Designing a minibinder against HypA

A surface that mixes greasy side chains with charged ones poses a chemical problem: a binder must cover the former without stripping the latter of water and leaving them unpaired. Our target, the archaeal hydrogenase maturation factor HypA, has such a site. Its strands carry M74, M76, F79 and L81 among the polar H77, D78 and D83, and its N-terminus lies nearby.

Target sequence: MHDAVIAKSILRDLEQYGSIKKAYLEIGELFGIEPDHLLEHLKEVSDIEFDVVQSKSEVICKDCKFKGQANITMRMHDFVLYDCPKCGSSVEVIKGDKIIIVKVEK

Starting binder, 83 residues: GKLRLKFDFRKLKRILGKPSEKVKQFLNYLKQKQQEQEENEDELISEEEFEEILEGARELMKKEGYSDEVIEEFLKQIREAVQ

Folding the sequences together gives this model.
Amino acid sequence: MHDAVIAKSILRDLEQYGSIKKAYLEIGELFGIEPDHLLEHLKEVSDIEFDVVQSKSEVICKDCKFKGQANITMRMHDFVLYDCPKCGSSVEVIKGDKIIIVKVEK
Amino acid sequence: GKLRLKFDFRKLKRILGKPSEKVKQFLNYLKQKQQEQEENEDELISEEEFEEILEGARELMKKEGYSDEVIEEFLKQIREAVQ
């Protein structure tokens, strides 16, 4: 499953912090993994406590110059489609398409 | 997961004609799912995930203006692609 691969990748990235008790993650809404599903996988493979929040996107449309939150047109647990909420054209993502480790607690 | 994906992308593309960028992105998603299984023997998908793929395809194709006949042919090819 794609979710399990992402969970293992997060745990690998967390190794740089040593032994930790809790990690705070931010999942961009345009990243194709639902927070609850990721959290389920993380709990299956780690004793670390996770706080996971979803963040809003920011995009720019070249066609109509809109700047703001993307229009999400379809979401599956590991796939998302989005466009410009003003004109429906493809957009360039400024933020909201990544998972970020916000902080950790030892 | 219990299902192995073996999509026939030549047939899928033929059914779709000239797909929009959103439909192309969905085809790329299907390709990525299949490649992940080929690279990782433990990456089989569940029946629930497969049904999500079918419903996602249906919703997307309706939004993109495909007829019900074409949508059902596409979904038939997707269903035939699993073991």

The binder faces HypA with helix 2, helix 3 and the loop between them. All structures and binding effects here come from computation, and none is an experimental result. Each mutant is built on the current lead, initially the starting binder, and compared with it.

1. With E21F+E55S+E59Q, computed binding goes up. None of the three glutamates had a steady target contact. Now F21 in helix 2 rests on target S90 and Q59 in helix 3 on target M74, while S55 stays free. The added packing plausibly helps, though the credit cannot be divided. This mutant becomes the lead.

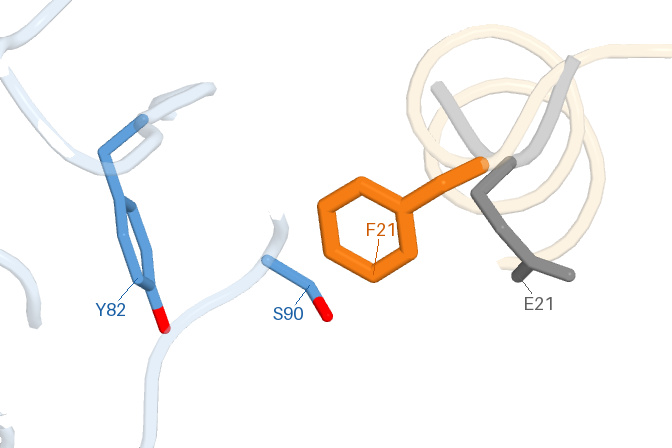
E21F near target Y82 and S90, with the old side chain gray, the new one orange and target residues blue. These views use one predicted model apiece and draw its polar contacts as dashes; the text follows the consensus of the predictions, so the two can differ.

2. K22M is expected to hurt badly. In helix 2, K22 lies against target L81 and forms a salt bridge with target D83. Methionine packs on target T73 and L81 but cannot pair with the acid, the likely cause. Binder K63 also loses its hydrogen bond to the target T73 backbone.

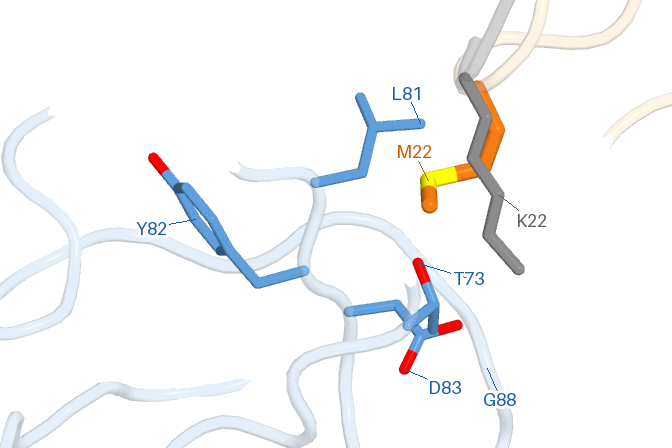
K22M with target T73, L81, Y82, D83 and G88.

3. Computed binding drops sharply with Y29K+E36Q+E52Q. In the lead, Y29 of helix 2 covers target M76, D78 and F79 and hydrogen-bonds to D78, while binder E36 and E52 hydrogen-bond to target H2 and H77, respectively. The mutant has no reliable pose, so we cannot say which change matters most.

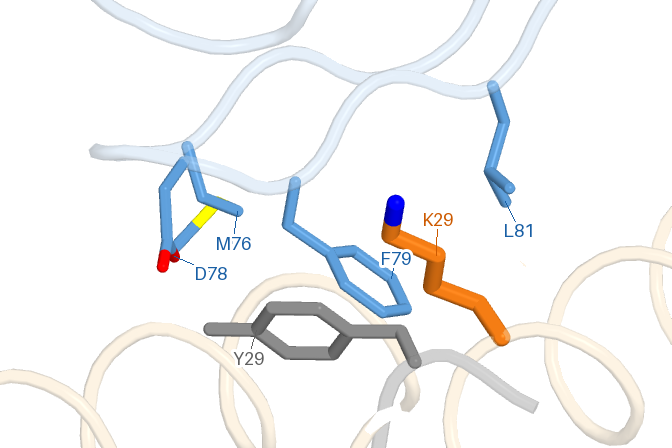
Y29K with target M76, D78, F79 and L81.

4. Q25A is expected to help. Glutamine in helix 2 packed on target L81, whereas alanine only grazes target F79 and L81. Contacts alone do not explain the gain; perhaps alanine favors the helix or spares a polar amide a greasy setting. The lead now carries A25.

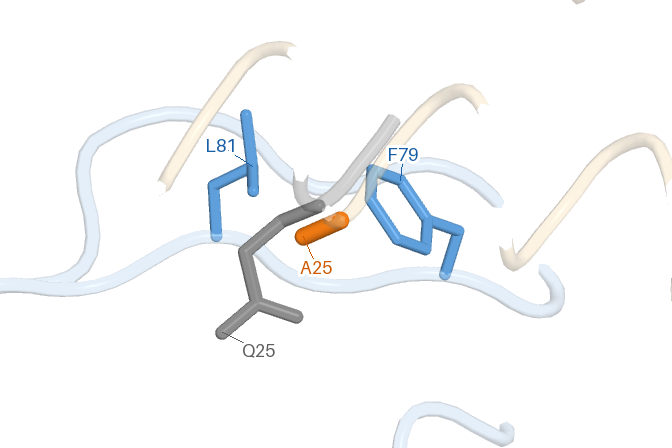
Q25A beside target F79 and L81.

5. For K33N+I45V+L60W, computed binding goes far down. Position 33 in helix 2 trades its salt bridge with target D78 for contact with target M1, which loop residue V45 also meets. W60 in helix 3 adds target M74 to L81, but binder Y29 and E52 come off target M76. Lost charge pairing or extra bulk could be responsible.

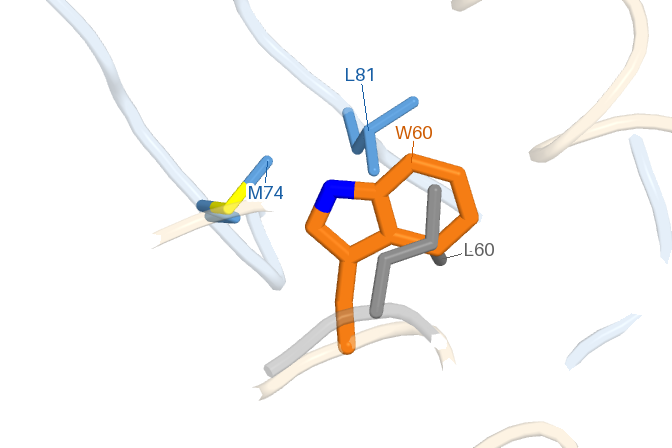
L60W beside target M74 and L81.

6. K22M+F26Y+L60F brings a large fall in computed binding. M22 and F60 touch more of the target than their predecessors, but the salt bridge to target D83 is gone, and Y26 in helix 2 only brushes target F79, where phenylalanine packed. K22M was very costly alone, so the other mutations cannot be judged.

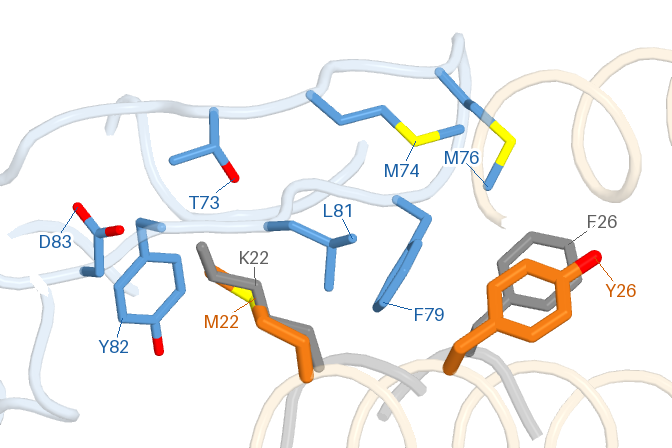
K22M+F26Y with target T73, M74, M76, F79, L81, Y82 and D83.

7. L44D+G56A+L60A is expected to hurt greatly. In helix 3, A56 gains packing on target M74 and M76, but A60 hardly reaches target L81, which leucine covered. Loop residue 44 loses its faint touch on target M1, and binder E52 its bond to the target H77 backbone. The new methyl group may shift the helix while the shortened leucine leaves a gap.

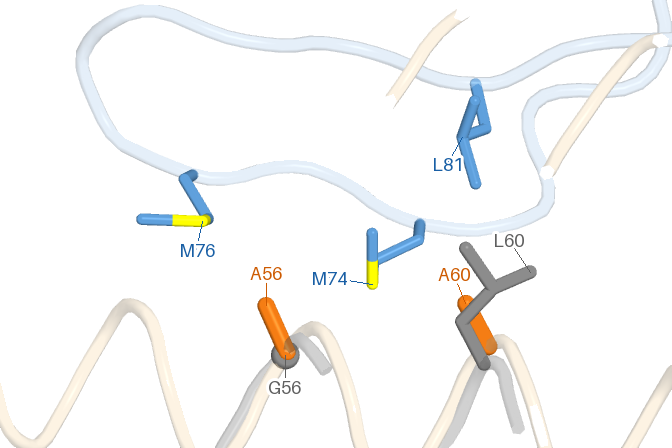
G56A+L60A with target M74, M76 and L81.

8. Computed binding falls steeply with E36S+L44Y+E49P. Serine in helix 2 loses the hydrogen bond and most of the packing that E36 had with target H2, and Y44 finds no steady partner. P49 still meets target H77 and removes an acid near target D78, but proline may disturb helix 3.

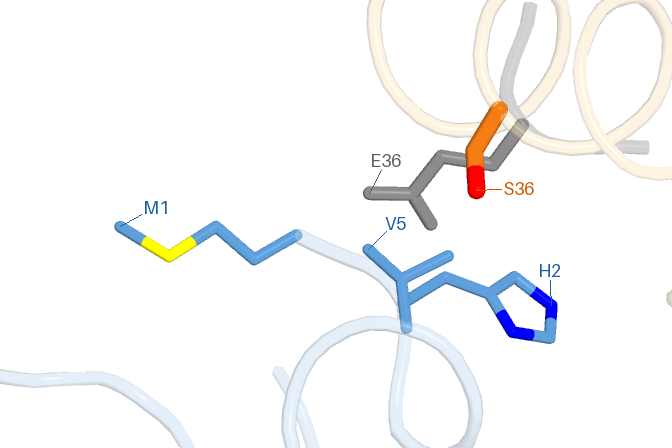
E36S near target M1, H2 and V5.

9. Y29S+E43D+I45L sends computed binding far down. Serine lacks the ring that covered target M76 and F79, and the loop mutations alter residues that touched target M1. No dependable pose emerges, so the missing ring is only a suspect.

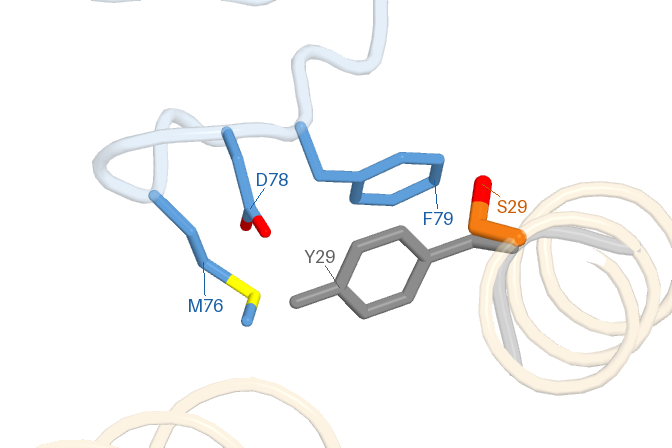
Y29S, laid onto the current lead's pose, with target M76, D78 and F79.

10. Q32R leaves computed binding about level. Glutamine in helix 2 scarcely reached target H2; arginine packs on it and hydrogen-bonds to both H2 and the target D78 backbone. The cost of ordering and desolvating a long, charged side chain may cancel these gains. The lead keeps Q32.

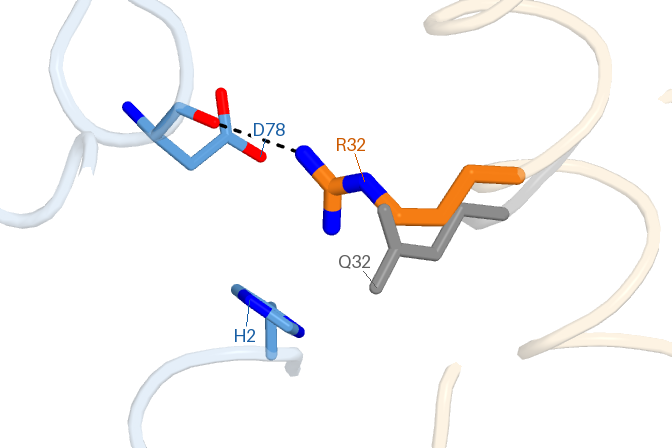
Q32R with target H2 and D78.

11. With F26W+N40I+E52S, computed binding goes down. W26 extends from target F79 to M74 and M76, while loop residue I40, like asparagine, only skims target V5. S52 in helix 3 gives up the hydrogen bonds to the side chain and backbone of target H77, a loss that may outweigh the larger ring's contacts.

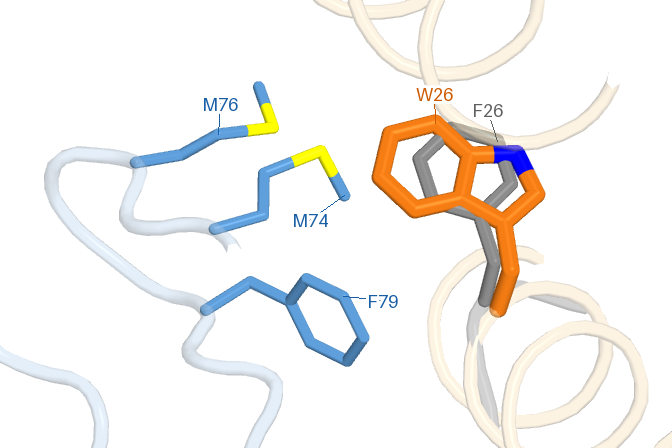
F26W with target M74, M76 and F79.

12. K6N+Y29F+V82A is expected to hurt. Binder loop positions 6 and 82 have no steady target contact before or after. F29 keeps the packing on target M76, D78 and F79 but lacks the hydroxyl that bonded to D78. That bond probably matters, though the other mutations could affect the fold.

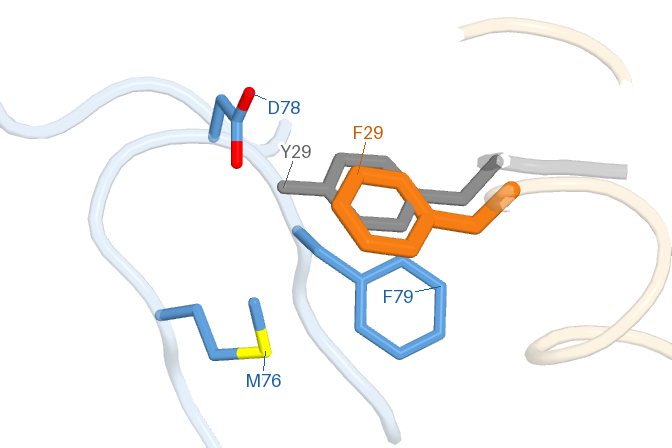
Y29F with target M76, D78 and F79.

13. Y29A+E43D+E52Q lowers computed binding severely. It removes the ring over target M76 and F79, shortens the acid on target M1 and neutralizes the partner of target H77. Again the pose is uncertain. That has happened whenever position 29 loses its ring, though always alongside other mutations.

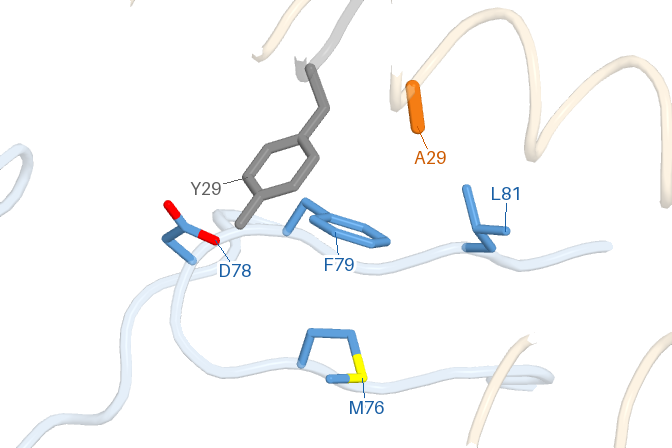
Y29A with target M76, D78, F79 and L81.

14. Computed binding goes up with N40Y+D42E+E43A, all in the loop. Y40 packs on target V5, which asparagine only skimmed. Where aspartate had no steady contact, E42 packs on target A4 and forms a salt bridge with target K8. A43 gives up glutamate's packing on target M1, but the backbones of binder 42, 43 and 44 now hydrogen-bond to M1's backbone. The loop seems to fit the N-terminus better, and all three mutations enter the lead.

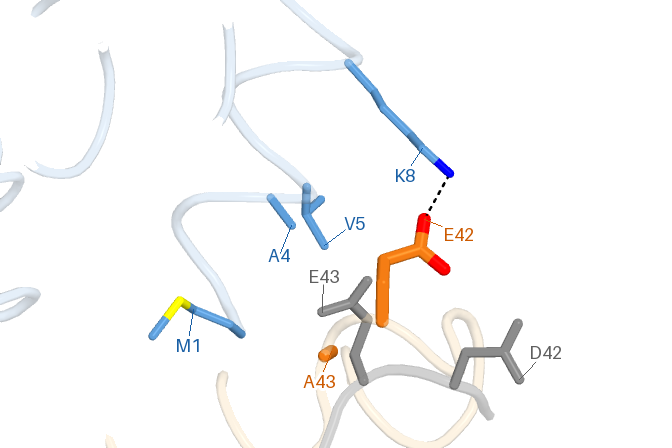
E43A+D42E with target M1, A4, V5 and K8.

15. F21Y+A43E+S55E is expected to hurt considerably. Y21 gains a hydrogen bond to the target Y82 backbone and keeps target S90, but leaves S89. E43 moves onto target V5, the loop's backbone bonds to target M1 vanish, and E55 has no steady partner. The displaced loop is a plausible cause.

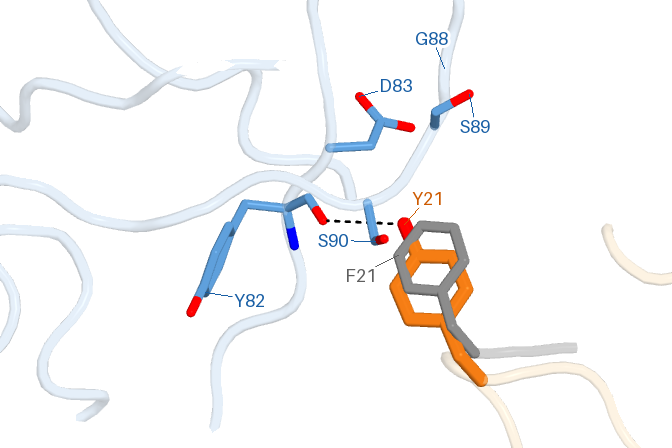
F21Y with target Y82, D83, G88, S89 and S90.

16. Computed binding goes down for F21Y+E42V+A43E. Y21 behaves as before. V42 exchanges target A4 and the K8 salt bridge for packing on target M1, E43 has no steady contact, and the loop's backbone bonds again disappear. Because this mutant and the previous one share F21Y and A43E, neither mutation is isolated.

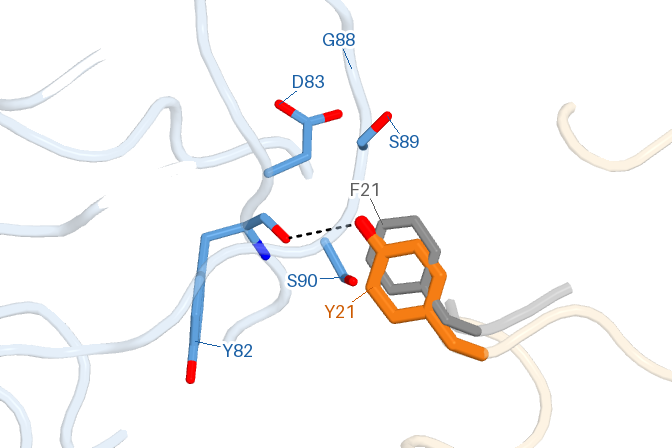
F21Y in this mutant, with target Y82, D83, G88, S89 and S90.

17. A25L+K33V+E42I reduces computed binding. L25 packs on target L81 and I42 on target A4 and K8, but the salt bridges to target D78 and K8 are lost, as are the backbone bonds from binder 42 and 44 to target M1. Greasy contact appears to be a poor substitute for these polar pairings.

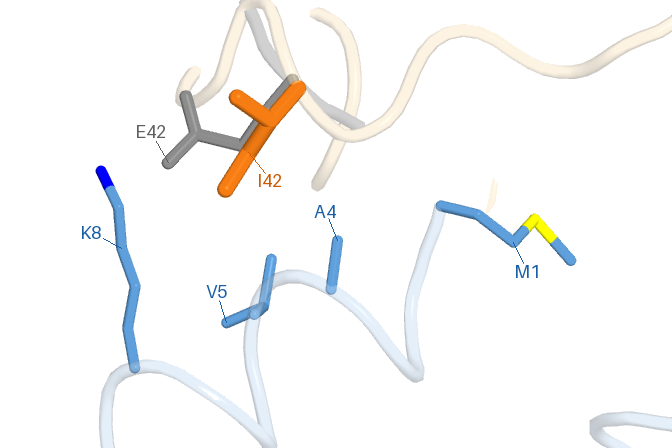
E42I with target M1, A4, V5 and K8.

18. K22Y drives computed binding sharply down. Tyrosine keeps the packing on target L81 and D83 and hydrogen-bonds to D83 and the target G88 backbone, while binder Q59 leaves target M74. Neutral hydrogen bonds apparently cannot replace the salt bridge.

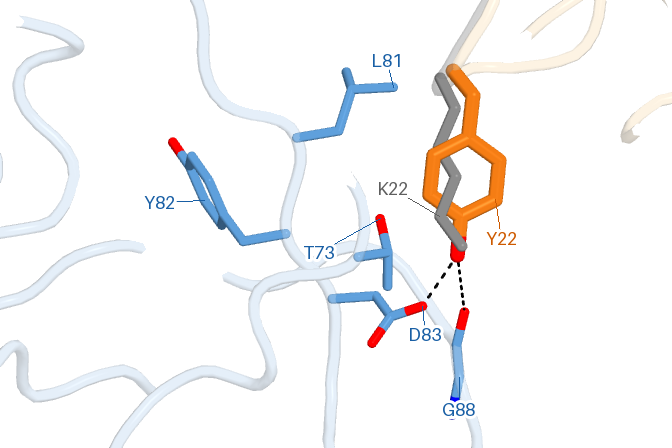
K22Y with target T73, L81, Y82, D83 and G88.

19. K22L is expected to hurt. Leucine keeps target L81 but loses D83. Binder F21 and F26 gain packing on target D83 and M74, respectively, while binder L44 loses its bond to target M1. Methionine, tyrosine and leucine each do worse than lysine, which points to the charge they all lack.

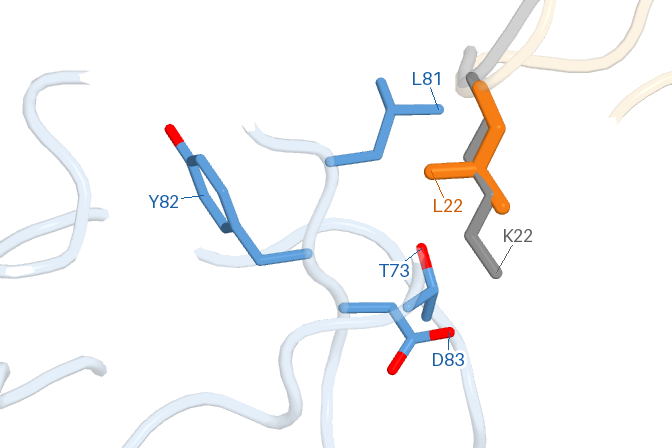
K22L with target T73, L81, Y82 and D83.

The best design is mutant 14, which carries E21F+Q25A+N40Y+D42E+E43A+E55S+E59Q. Its computed binding is far above that of the start, and its interface is predicted with confidence.

Final sequence: GKLRLKFDFRKLKRILGKPSFKVKAFLNYLKQKQQEQEEYEEALISEEEFEEILSGARQLMKKEGYSDEVIEEFLKQIREAVQ

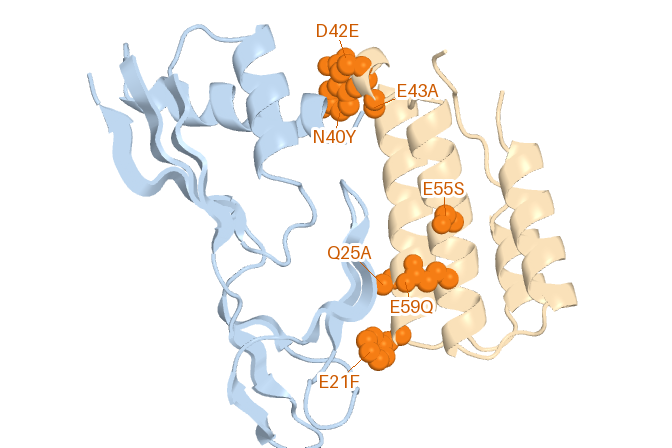
The final complex, with the target pale blue, the binder pale orange and side chains that differ from the start as orange spheres.

The predictions favor a binder that covers HypA's greasy strands and pairs with the polar groups around them. Single mutations give the firmest advice: lysine at 22 for target D83, and alanine over glutamine at 25. Combined mutations suggest keeping Y29 for both ring and hydroxyl, F26 and L60 on the hydrophobic patch, K33 opposite target D78, and E36 and E52 at target H2 and H77. The favored loop has Y40 on target V5, E42 paired with target K8, and a small A43, with the backbone bonded to target M1. F21 and Q59 add packing on target S90 and M74.

The predictions disfavor trading a salt bridge for a neutral contact, removing the ring at 29 and pulling the loop off the target's N-terminus. Extra contacts alone, as Q32R shows, need not raise computed binding.